# Designing a nanobody against a YlzJ-like protein

The target is a YlzJ-like protein from Paenibacillus: MKKKDIQLALVSSMCQRVHLVSGETYTGKCEINPISDVLEVSTQEGRLTLPYWTIKRFVSFNPRGETNEQTQTFR

The starting nanobody, numbered sequentially along its chain, is: EVQLVESGGGVVQPGGSLRLSCAASGFTSDYYGEYWYRQAAGIERELIASISFSGRTNYVDSVKGRFTISRDNSENTMYLQMNSLRAEDTGLYYCAKEELRPLPGGGFRNTNEYWGQGTLVTVSS

Folding the sequences together gives this model.
Amino acid sequence: MKKKDIQLALVSSMCQRVHLVSGETYTGKCEINPISDVLEVSTQEGRLTLPYWTIKRFVSFNPRGETNEQTQTFR
Amino acid sequence: EVQLVESGGGVVQPGGSLRLSCAASGFTSDYYGEYWYRQAAGIERELIASISFSGRTNYVDSVKGRFTISRDNSENTMYLQMNSLRAEDTGLYYCAKEELRPLPGGGFRNTNEYWGQGTLVTVSS
Repeated sequence: MKKKDIQLALVSSMCQRVHLVSGETYTGKCEINPISDVLEVSTQEGRLTLPYWTIKRFVSFNPRGETNEQTQTFR
Repeated sequence: EVQLVESGGGVVQPGGSLRLSCAASGFTSDYYGEYWYRQAAGIERELIASISFSGRTNYVDSVKGRFTISRDNSENTMYLQMNSLRAEDTGLYYCAKEELRPLPGGGFRNTNEYWGQGTLVTVSS
């Protein structure tokens, strides 16, 4: 995904399920790194650093279990 | 035990230069990120530059073109060359090193993080 599309998807600041182009899925709170093109994901098993090009789409939900789906696909 | 030791801080006039060093010992991972942060009085610590194990560098806009991060693998030492120094560059400069583990789909899991004690840079006339 492009940085602009990721920024738009994260406006709600919710927990995310992140789907990678490779098929892996990670769930956690997402933040954009201020000086590089990476997404930081805080999962139960630790923090991940994901380049934007590895990301296919994500599903947003709030901590109370509600889901706000935002899907952007490009390749 | 991993240790990071900063050196090279001091007092310099505006327009001057300093070269900071961060020597690492006890670190054995092949995948890592290395970082320079700075902290001025009363302000949050700010990431200013990074270099990856593969040599890719990144900078915040306020230091681009003036600061250069580099690494000497034979010395296990990271450097920050600071040129055209300004009063607003005054602060305590920290190096940090972060172990990374590659993920199957690309990207990394961030594991252990190590910090130096800091070296003071003062830019004043």

Nothing here is measured; every structure and every effect on binding is a computed prediction.

## CDR3 and the target strand around Thr49

What is the expected effect of changing the nanobody's phenylalanine 108 to valine? Binding is expected to fall sharply compared with the starting design, which stays the reference, the best design so far and the basis for each new variant. Phe108, in CDR3, makes a backbone-to-backbone hydrogen bond with target Thr49, whereas the valine variant cannot be placed confidently on the target. Valine has the same backbone groups, so the aromatic ring may help hold this stretch in position.

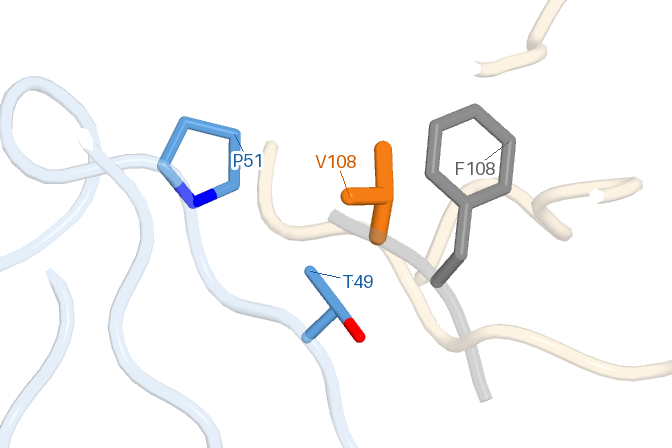
Phenylalanine 108 to valine beside target Thr49 and Pro51, with the old side chain gray, the new one orange and target residues blue. Dashes in these pictures mark polar contacts in a single prediction; only those that persist from model to model count as bonds in the text.

Is a variant with asparagine 58 to valine, glutamate 98 to tyrosine and asparagine 110 to leucine worth making for tighter binding? No, it is predicted to bind far worse. In the reference, Asn58 in CDR2 grazes target Ile35 and Ser36, and Glu98 in CDR3 forms a salt bridge with target Arg47. Binder Asn110 lies against that arginine, pairs with its backbone and hydrogen bonds to target Thr49. The variant has no reliable pose. Lost polar contacts are a plausible cause, but no single change can be blamed.

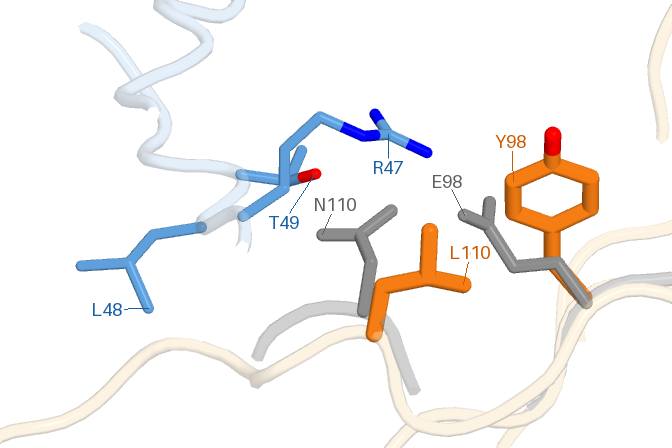
Asparagine 110 to leucine and glutamate 98 to tyrosine, laid onto the reference pose, with target Arg47, Leu48 and Thr49.

Does glutamate 98 to glycine increase binding, decrease it or leave it unchanged? Predicted binding is about unchanged, and the reference stays. The salt bridge with target Arg47 disappears, while binder Asn58 settles against target Ser36. Either the new contact compensates or the bridge is worth little, as is common when charged groups must give up water to pair.

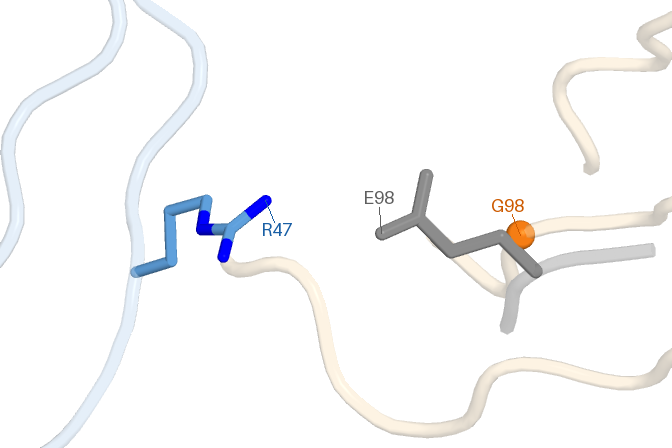
Glutamate 98 to glycine, with target Arg47.

Is glycine 105 to tryptophan enhancing, neutral or detrimental for affinity? It is predicted to be strongly detrimental. Gly105, in CDR3, sits just within reach of target Leu20, Ser22, Glu24 and Thr54, and with tryptophan no dependable complex emerges. The large ring may not fit, or the loop may need a backbone shape that comes easily only to glycine.

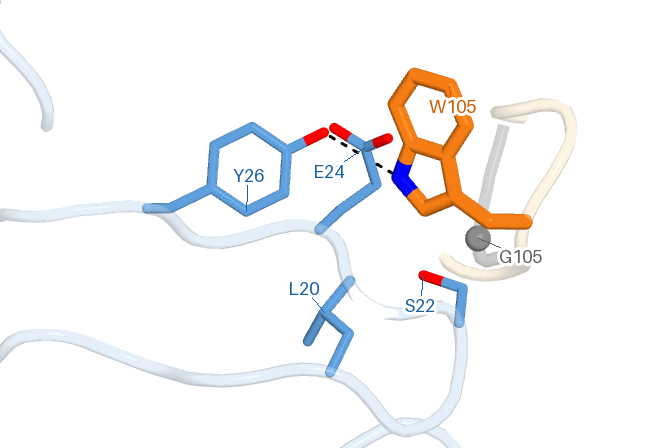
Glycine 105 to tryptophan, with target Leu20, Ser22, Glu24 and Tyr26.

What should we expect from asparagine 110 to arginine? It is expected to enhance binding, and this variant becomes the reference. Binder Arg110 keeps the backbone hydrogen bond and the packing with target Arg47, but gives up the hydrogen bonds to target Thr49 and brings two positive charges close together. These contacts do not explain the gain, though they suggest that the asparagine's bonds to the threonine are dispensable here.

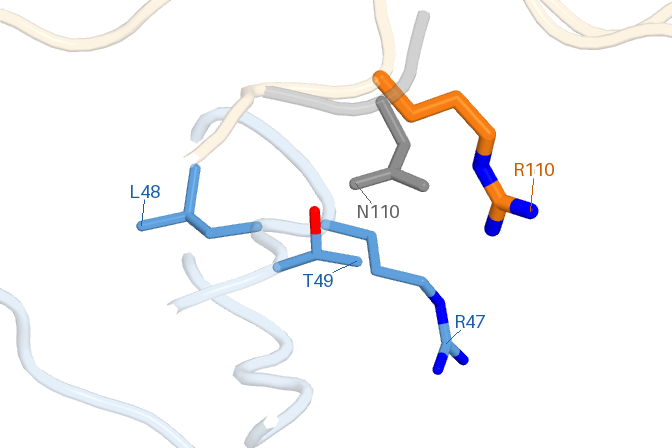
Asparagine 110 to arginine, with target Arg47, Leu48 and Thr49.

## Positions in CDR1 and CDR2

Would glycine 33 to isoleucine be worth synthesizing? No, its predicted binding is worse. Gly33, in CDR1, has no lasting contact with the target, yet the isoleucine variant's placement is uncertain. The effect may be indirect, with a branched side chain crowding the nanobody's own loops.

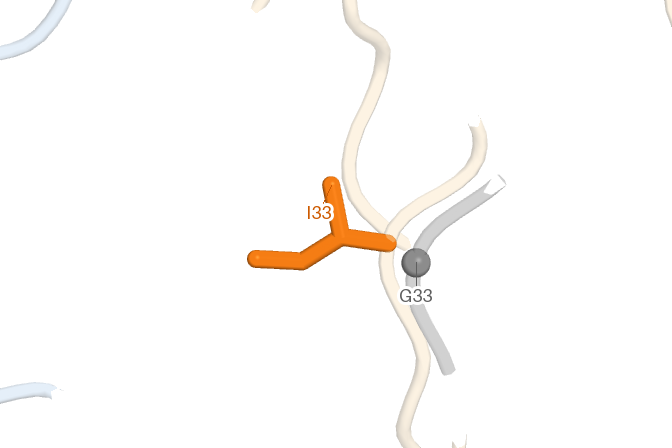
Glycine 33 to isoleucine, with no target residue near enough to draw.

With tyrosine 59 to methionine, does binding rise, fall or hold? It holds about level in the prediction, so the reference keeps its tyrosine. Either side chain at this CDR2 position only brushes target Ile35, which suggests that the aromatic ring adds little to the interface.

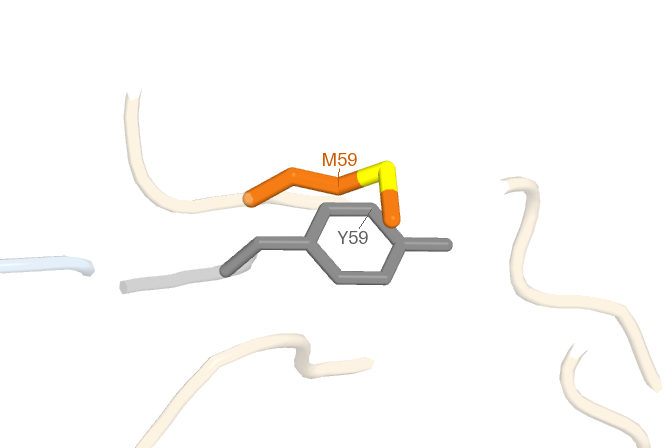
Tyrosine 59 to methionine, with no target residue close enough to show.

## Around target Tyr26, Leu48 and Ile35

How would you classify glycine 105 to serine, arginine 109 to leucine and arginine 110 to glycine together? They are strongly detrimental to computed affinity. In the reference, Gly105 makes only glancing contacts, Arg109 hydrogen bonds to the backbone of target Glu45 and rests on target Leu48, and Arg110 pairs with target Arg47. The variant finds no convincing position. Leucine has no side-chain hydrogen bond donor, and glycine may loosen the paired backbone, but their effects cannot be separated from each other or from the serine's.

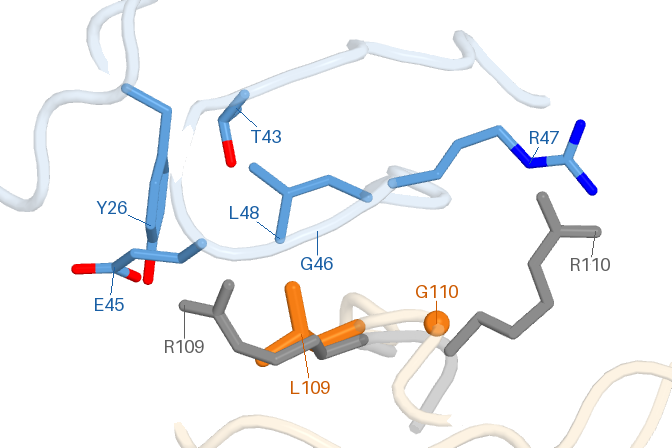
Arginine 109 to leucine and arginine 110 to glycine, with target Tyr26, Thr43, Glu45, Gly46, Arg47 and Leu48.

What effect should leucine 103 to valine have? It is expected to have essentially none, and it is not carried forward. Valine rests on target Tyr26 and Leu48 as leucine does, so a smaller hydrophobic group seems sufficient. Nearby, binder Pro104 gains packing against target Glu24 and a backbone hydrogen bond to target Tyr26, while binder Arg109 shifts its hydrogen bond from the target's Glu45 backbone to its Thr43.

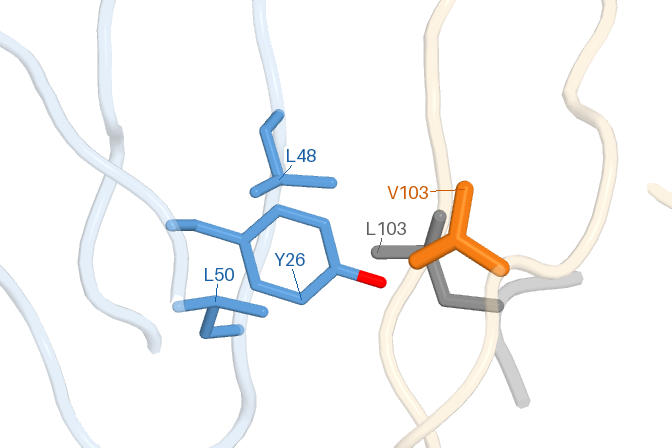
Leucine 103 to valine, with target Tyr26, Leu48 and Leu50.

Is it worth combining serine 50 to asparagine, serine 54 to aspartate and glutamate 99 to aspartate? Probably yes: predicted binding improves, and all three join Arg110 in the new reference. Ser50, in CDR2, hardly reaches target Ile35, whereas the longer asparagine sits against it. Binder positions 54 and 99 have no persistent target contact before or after. The added reach is the most visible explanation, though it is not tested alone.

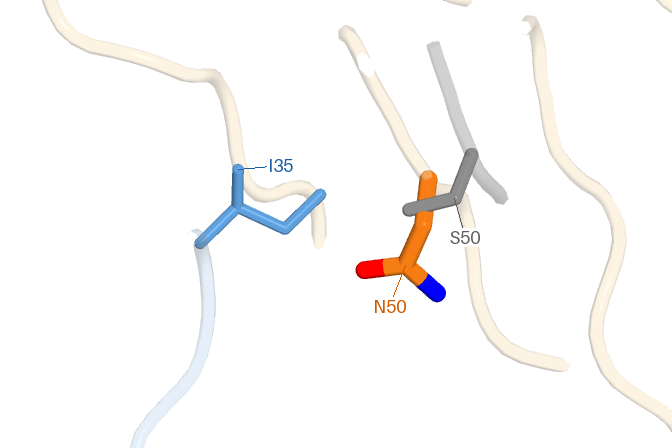
Serine 50 to asparagine, with target Ile35.

## The middle of CDR3 and target Glu24, Leu50 and Pro51

Does glycine 107 to leucine leave binding increased, decreased or unchanged? Predicted binding is greatly decreased. Binder Gly107 lies in light contact with target Thr49, Leu50, Pro51 and Thr54, and the leucine variant has no trustworthy bound arrangement. Although some of these neighbors are hydrophobic, the loop probably passes too close to them to admit so large a side chain.

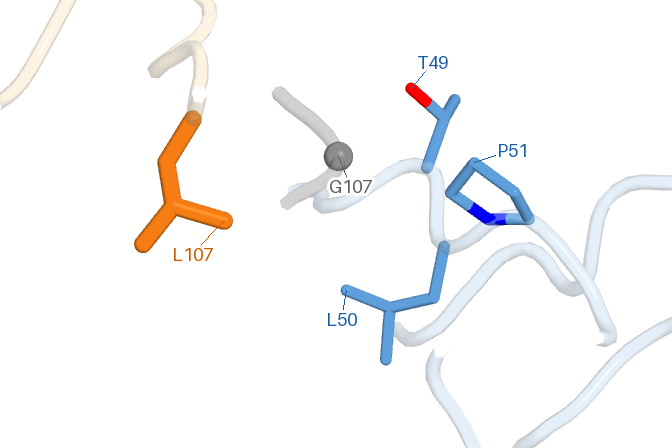
Glycine 107 to leucine, laid onto the reference pose, with target Thr49, Leu50 and Pro51.

Are glutamate 34 to leucine, leucine 100 to phenylalanine and proline 104 to arginine jointly enhancing, neutral or detrimental? They are detrimental to modelled affinity. Binder position 34 still has no steady contact, and Phe100 gains only a faint one with target Thr49. Where Pro104 skims target Glu24 and Tyr26, Arg104 lies against the glutamate and forms a salt bridge. Losing proline's rigidity may cost more than the charge pair returns, or the other changes may be responsible.

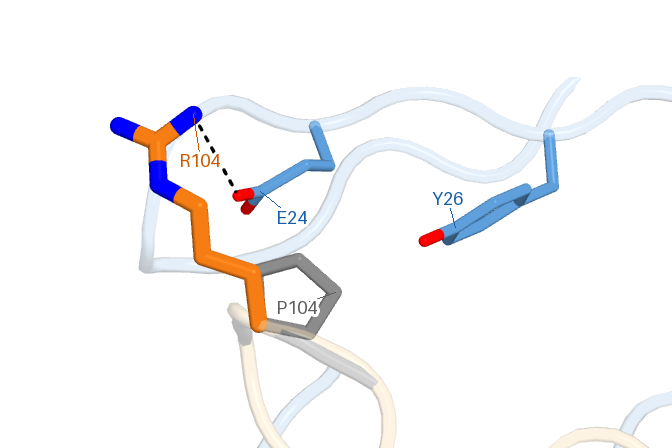
Proline 104 to arginine, with target Glu24 and Tyr26.

What is the likely effect of tyrosine 59 to isoleucine, glycine 107 to phenylalanine and arginine 109 to glutamate? Binding is expected to diminish greatly. The variant cannot be positioned with confidence, so only the old contacts offer clues. Binder Tyr59 scarcely meets target Ile35, but Gly107 is where leucine has already fared badly. Replacing binder Arg109 also puts a negative charge where a hydrogen bond donor faced target Glu45. Crowding and repulsion could both contribute.

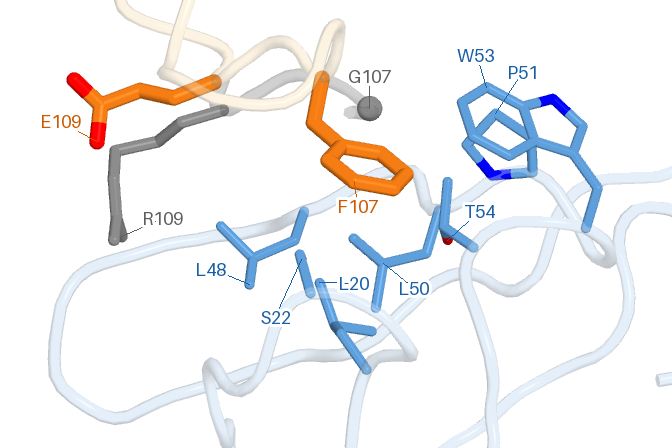
Glycine 107 to phenylalanine and arginine 109 to glutamate, laid onto the reference pose, with target Leu20, Ser22, Leu48, Leu50, Pro51, Trp53 and Thr54.

Would you synthesize a variant with serine 52 to threonine, proline 104 to arginine and glycine 107 to alanine? Probably not, since it is predicted to bind far worse. Binder position 52 makes no stable contact either way, Arg104 again bridges to target Glu24, and Ala107 lightly touches target Leu20, Tyr26, Thr49 and Leu50. Binder Asn58 gains a hydrogen bond to the backbone of target Ile35, while Leu103 loses its packing against target Leu48. Both variants carrying Arg104 lose ground, which casts suspicion on that change without isolating it.

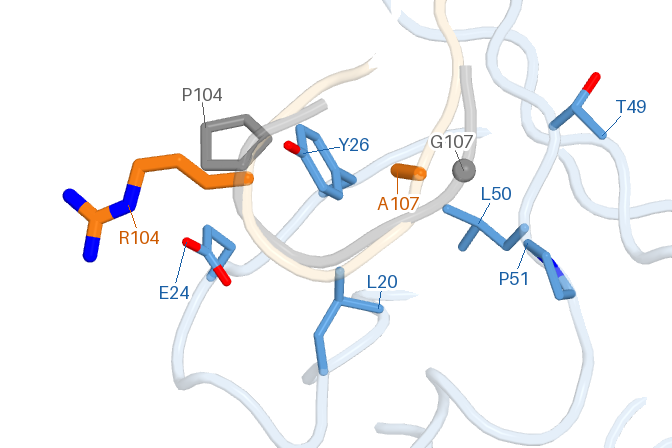
Glycine 107 to alanine and proline 104 to arginine, with target Leu20, Glu24, Tyr26, Thr49, Leu50 and Pro51.

## CDR2 and CDR3 across the target surface

Does binding go up, go down or stay put with asparagine 50 to methionine, glycine 106 to tyrosine and arginine 110 to glutamate? Computed binding goes far down. In the reference, Asn50 rests on target Ile35, Gly106 grazes target Leu50, Pro51 and Thr54, and Arg110 lies along target Arg47. Glutamate might seem a natural partner for that target arginine, yet no credible complex results. Bulk in the glycine-rich loop is one possible cause, and the charge reversal cannot be judged separately.

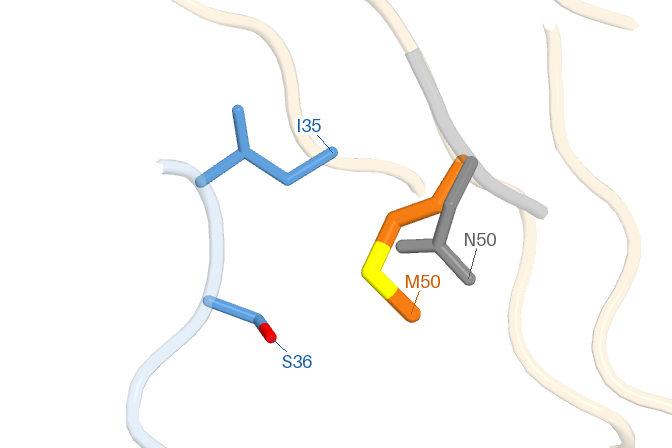
Asparagine 50 to methionine, laid onto the reference pose, with target Ile35 and Ser36.

Is the combination of asparagine 58 to glycine, glycine 107 to alanine and arginine 110 to asparagine enhancing, neutral or detrimental? It is predicted to be enhancing, and it becomes the reference. Binder Ala107 now nestles against target Tyr26 and Leu50, suggesting room for a methyl group. The restored Asn110 keeps the packing and backbone pairing with target Arg47 and hydrogen bonds to target Glu40 and Thr49.

In CDR2, Gly58 gives up the asparagine's packing against target Ile35 and Ser36. Binder Phe53, however, gains contact with target Pro51 and Trp53, and binder Arg56 forms a salt bridge with target Asp37, while Leu103 in CDR3 leaves target Leu48. The nanobody appears to settle differently, and the credit belongs to the combination: Ala107 also occurs in a much poorer variant, and Asn110 ranks below arginine when compared alone in the starting design.

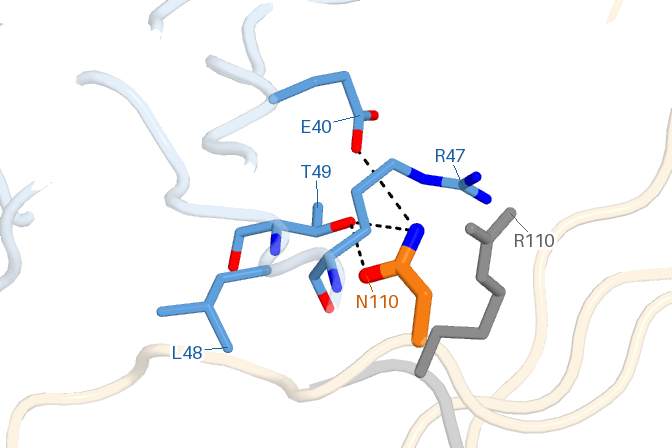
Arginine 110 to asparagine, with target Glu40, Arg47, Leu48 and Thr49.

What do you expect from arginine 109 to serine? It is expected to diminish binding. Binder Arg109 offers target Glu45 both a salt bridge and a hydrogen bond to its backbone, and also lies against target Leu48. Serine, short and uncharged, only brushes target Arg47 and Leu48. Binder Leu103 regains its contact with that leucine, but Phe53 loses target Pro51 and Trp53. Arginine's length and charge both seem useful, consistent with the poor variants containing leucine or glutamate here.

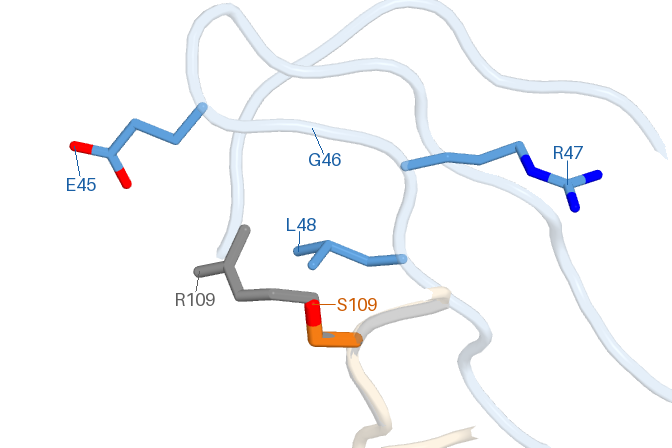
Arginine 109 to serine, with target Glu45, Gly46, Arg47 and Leu48.

Is a variant with aspartate 54 to glutamate, arginine 56 to threonine and glycine 105 to tyrosine worth making? No, it is predicted to bind much more weakly. Binder Thr56 loses the arginine's salt bridge with target Asp37 and its packing against that residue and target Trp53. Binder Glu54 loses a faint contact with the same tryptophan. Tyr105 does lean on target Ser22, but binder Phe53 and Pro104 lose their packing, and binder Glu98 comes near the like charge of target Glu40. Both loops appear disturbed, with no single change proven responsible.

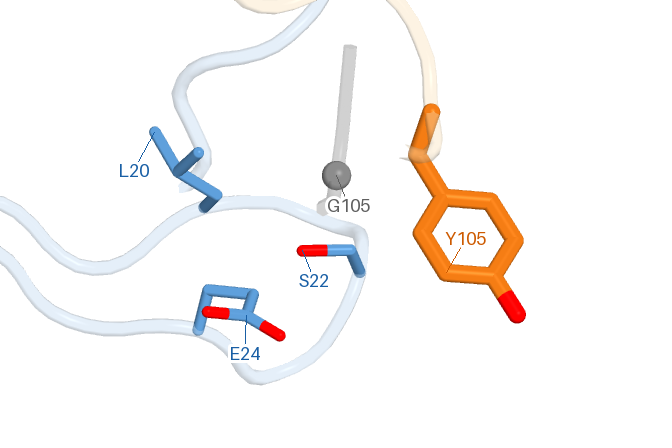
Glycine 105 to tyrosine, with target Leu20, Ser22 and Glu24.

Does proline 104 to tyrosine increase binding, decrease it or make no difference? It decreases predicted binding steeply, so the reference stands. Binder Pro104 sits against target Glu24 and hydrogen bonds through its backbone to target Tyr26, while the tyrosine variant has no well-defined placement. Taken with the arginine variants at this position, the result suggests that proline's ring holds the loop in a useful shape.

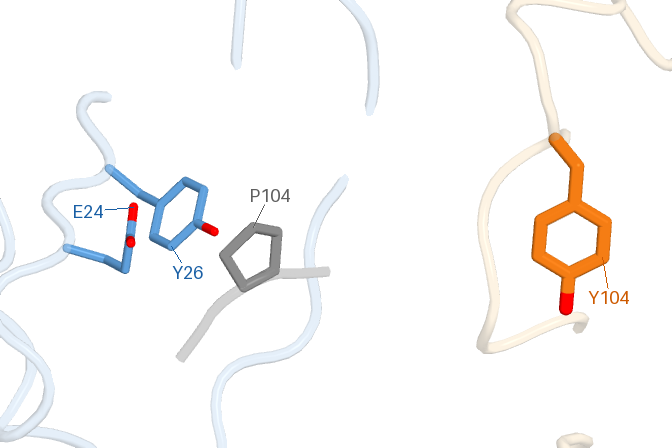
Proline 104 to tyrosine, laid onto the reference pose, with target Glu24 and Tyr26.

## The interface as a whole

The highest-ranked design of the series is: EVQLVESGGGVVQPGGSLRLSCAASGFTSDYYGEYWYRQAAGIERELIANISFDGRTGYVDSVKGRFTISRDNSENTMYLQMNSLRAEDTGLYYCAKEDLRPLPGGAFRNTNEYWGQGTLVTVSS

It differs from the start by serine 50 to asparagine, serine 54 to aspartate, asparagine 58 to glycine, glutamate 99 to aspartate and glycine 107 to alanine. Its predicted binding is far better than that of the start, and its modelled interface is moderately confident.

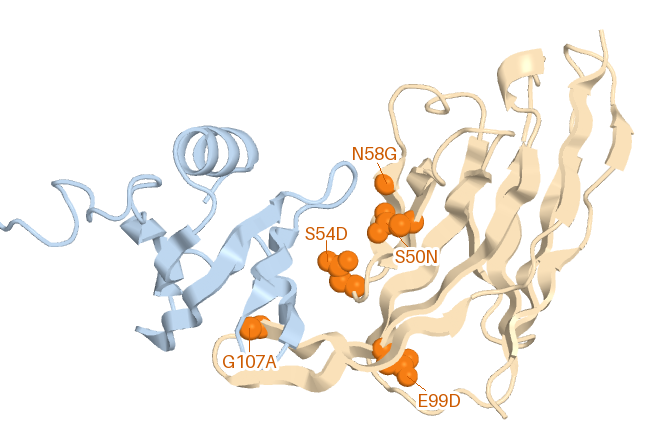
The final complex, with the target pale blue, the binder pale orange and the side chains that differ from the start as orange spheres.

The predictions favor a CDR3 whose backbone pairs with target Thr49 and Arg47 through binder positions 108 and 110. They prefer phenylalanine to valine at 108 and accept asparagine or arginine at 110, depending on context. Between these, they favor a long, positive arginine at 109 that reaches target Glu45 and Leu48. Earlier in the loop, they favor leucine or valine at 103 against target Tyr26, proline at 104, and small residues from 105 to 107, with alanine at 107 in suitable company.

Outside CDR3, the favored design surrounds target Ile35 with Asn50 and the hydrophobic framework residues Leu47 and Val60, while its polar Asn50 and Ser52 hydrogen bond to target Ser36. Its aromatic Phe53 covers target Pro51 and Trp53, and its positive Arg56 pairs with target Asp37. Binder positions 59 and 98 look more tolerant. The predictions argue against putting bulk in place of binder Gly33 or the small CDR3 residues, against giving up Pro104, Phe108 or Arg109, and against assuming that an added salt bridge makes a better design.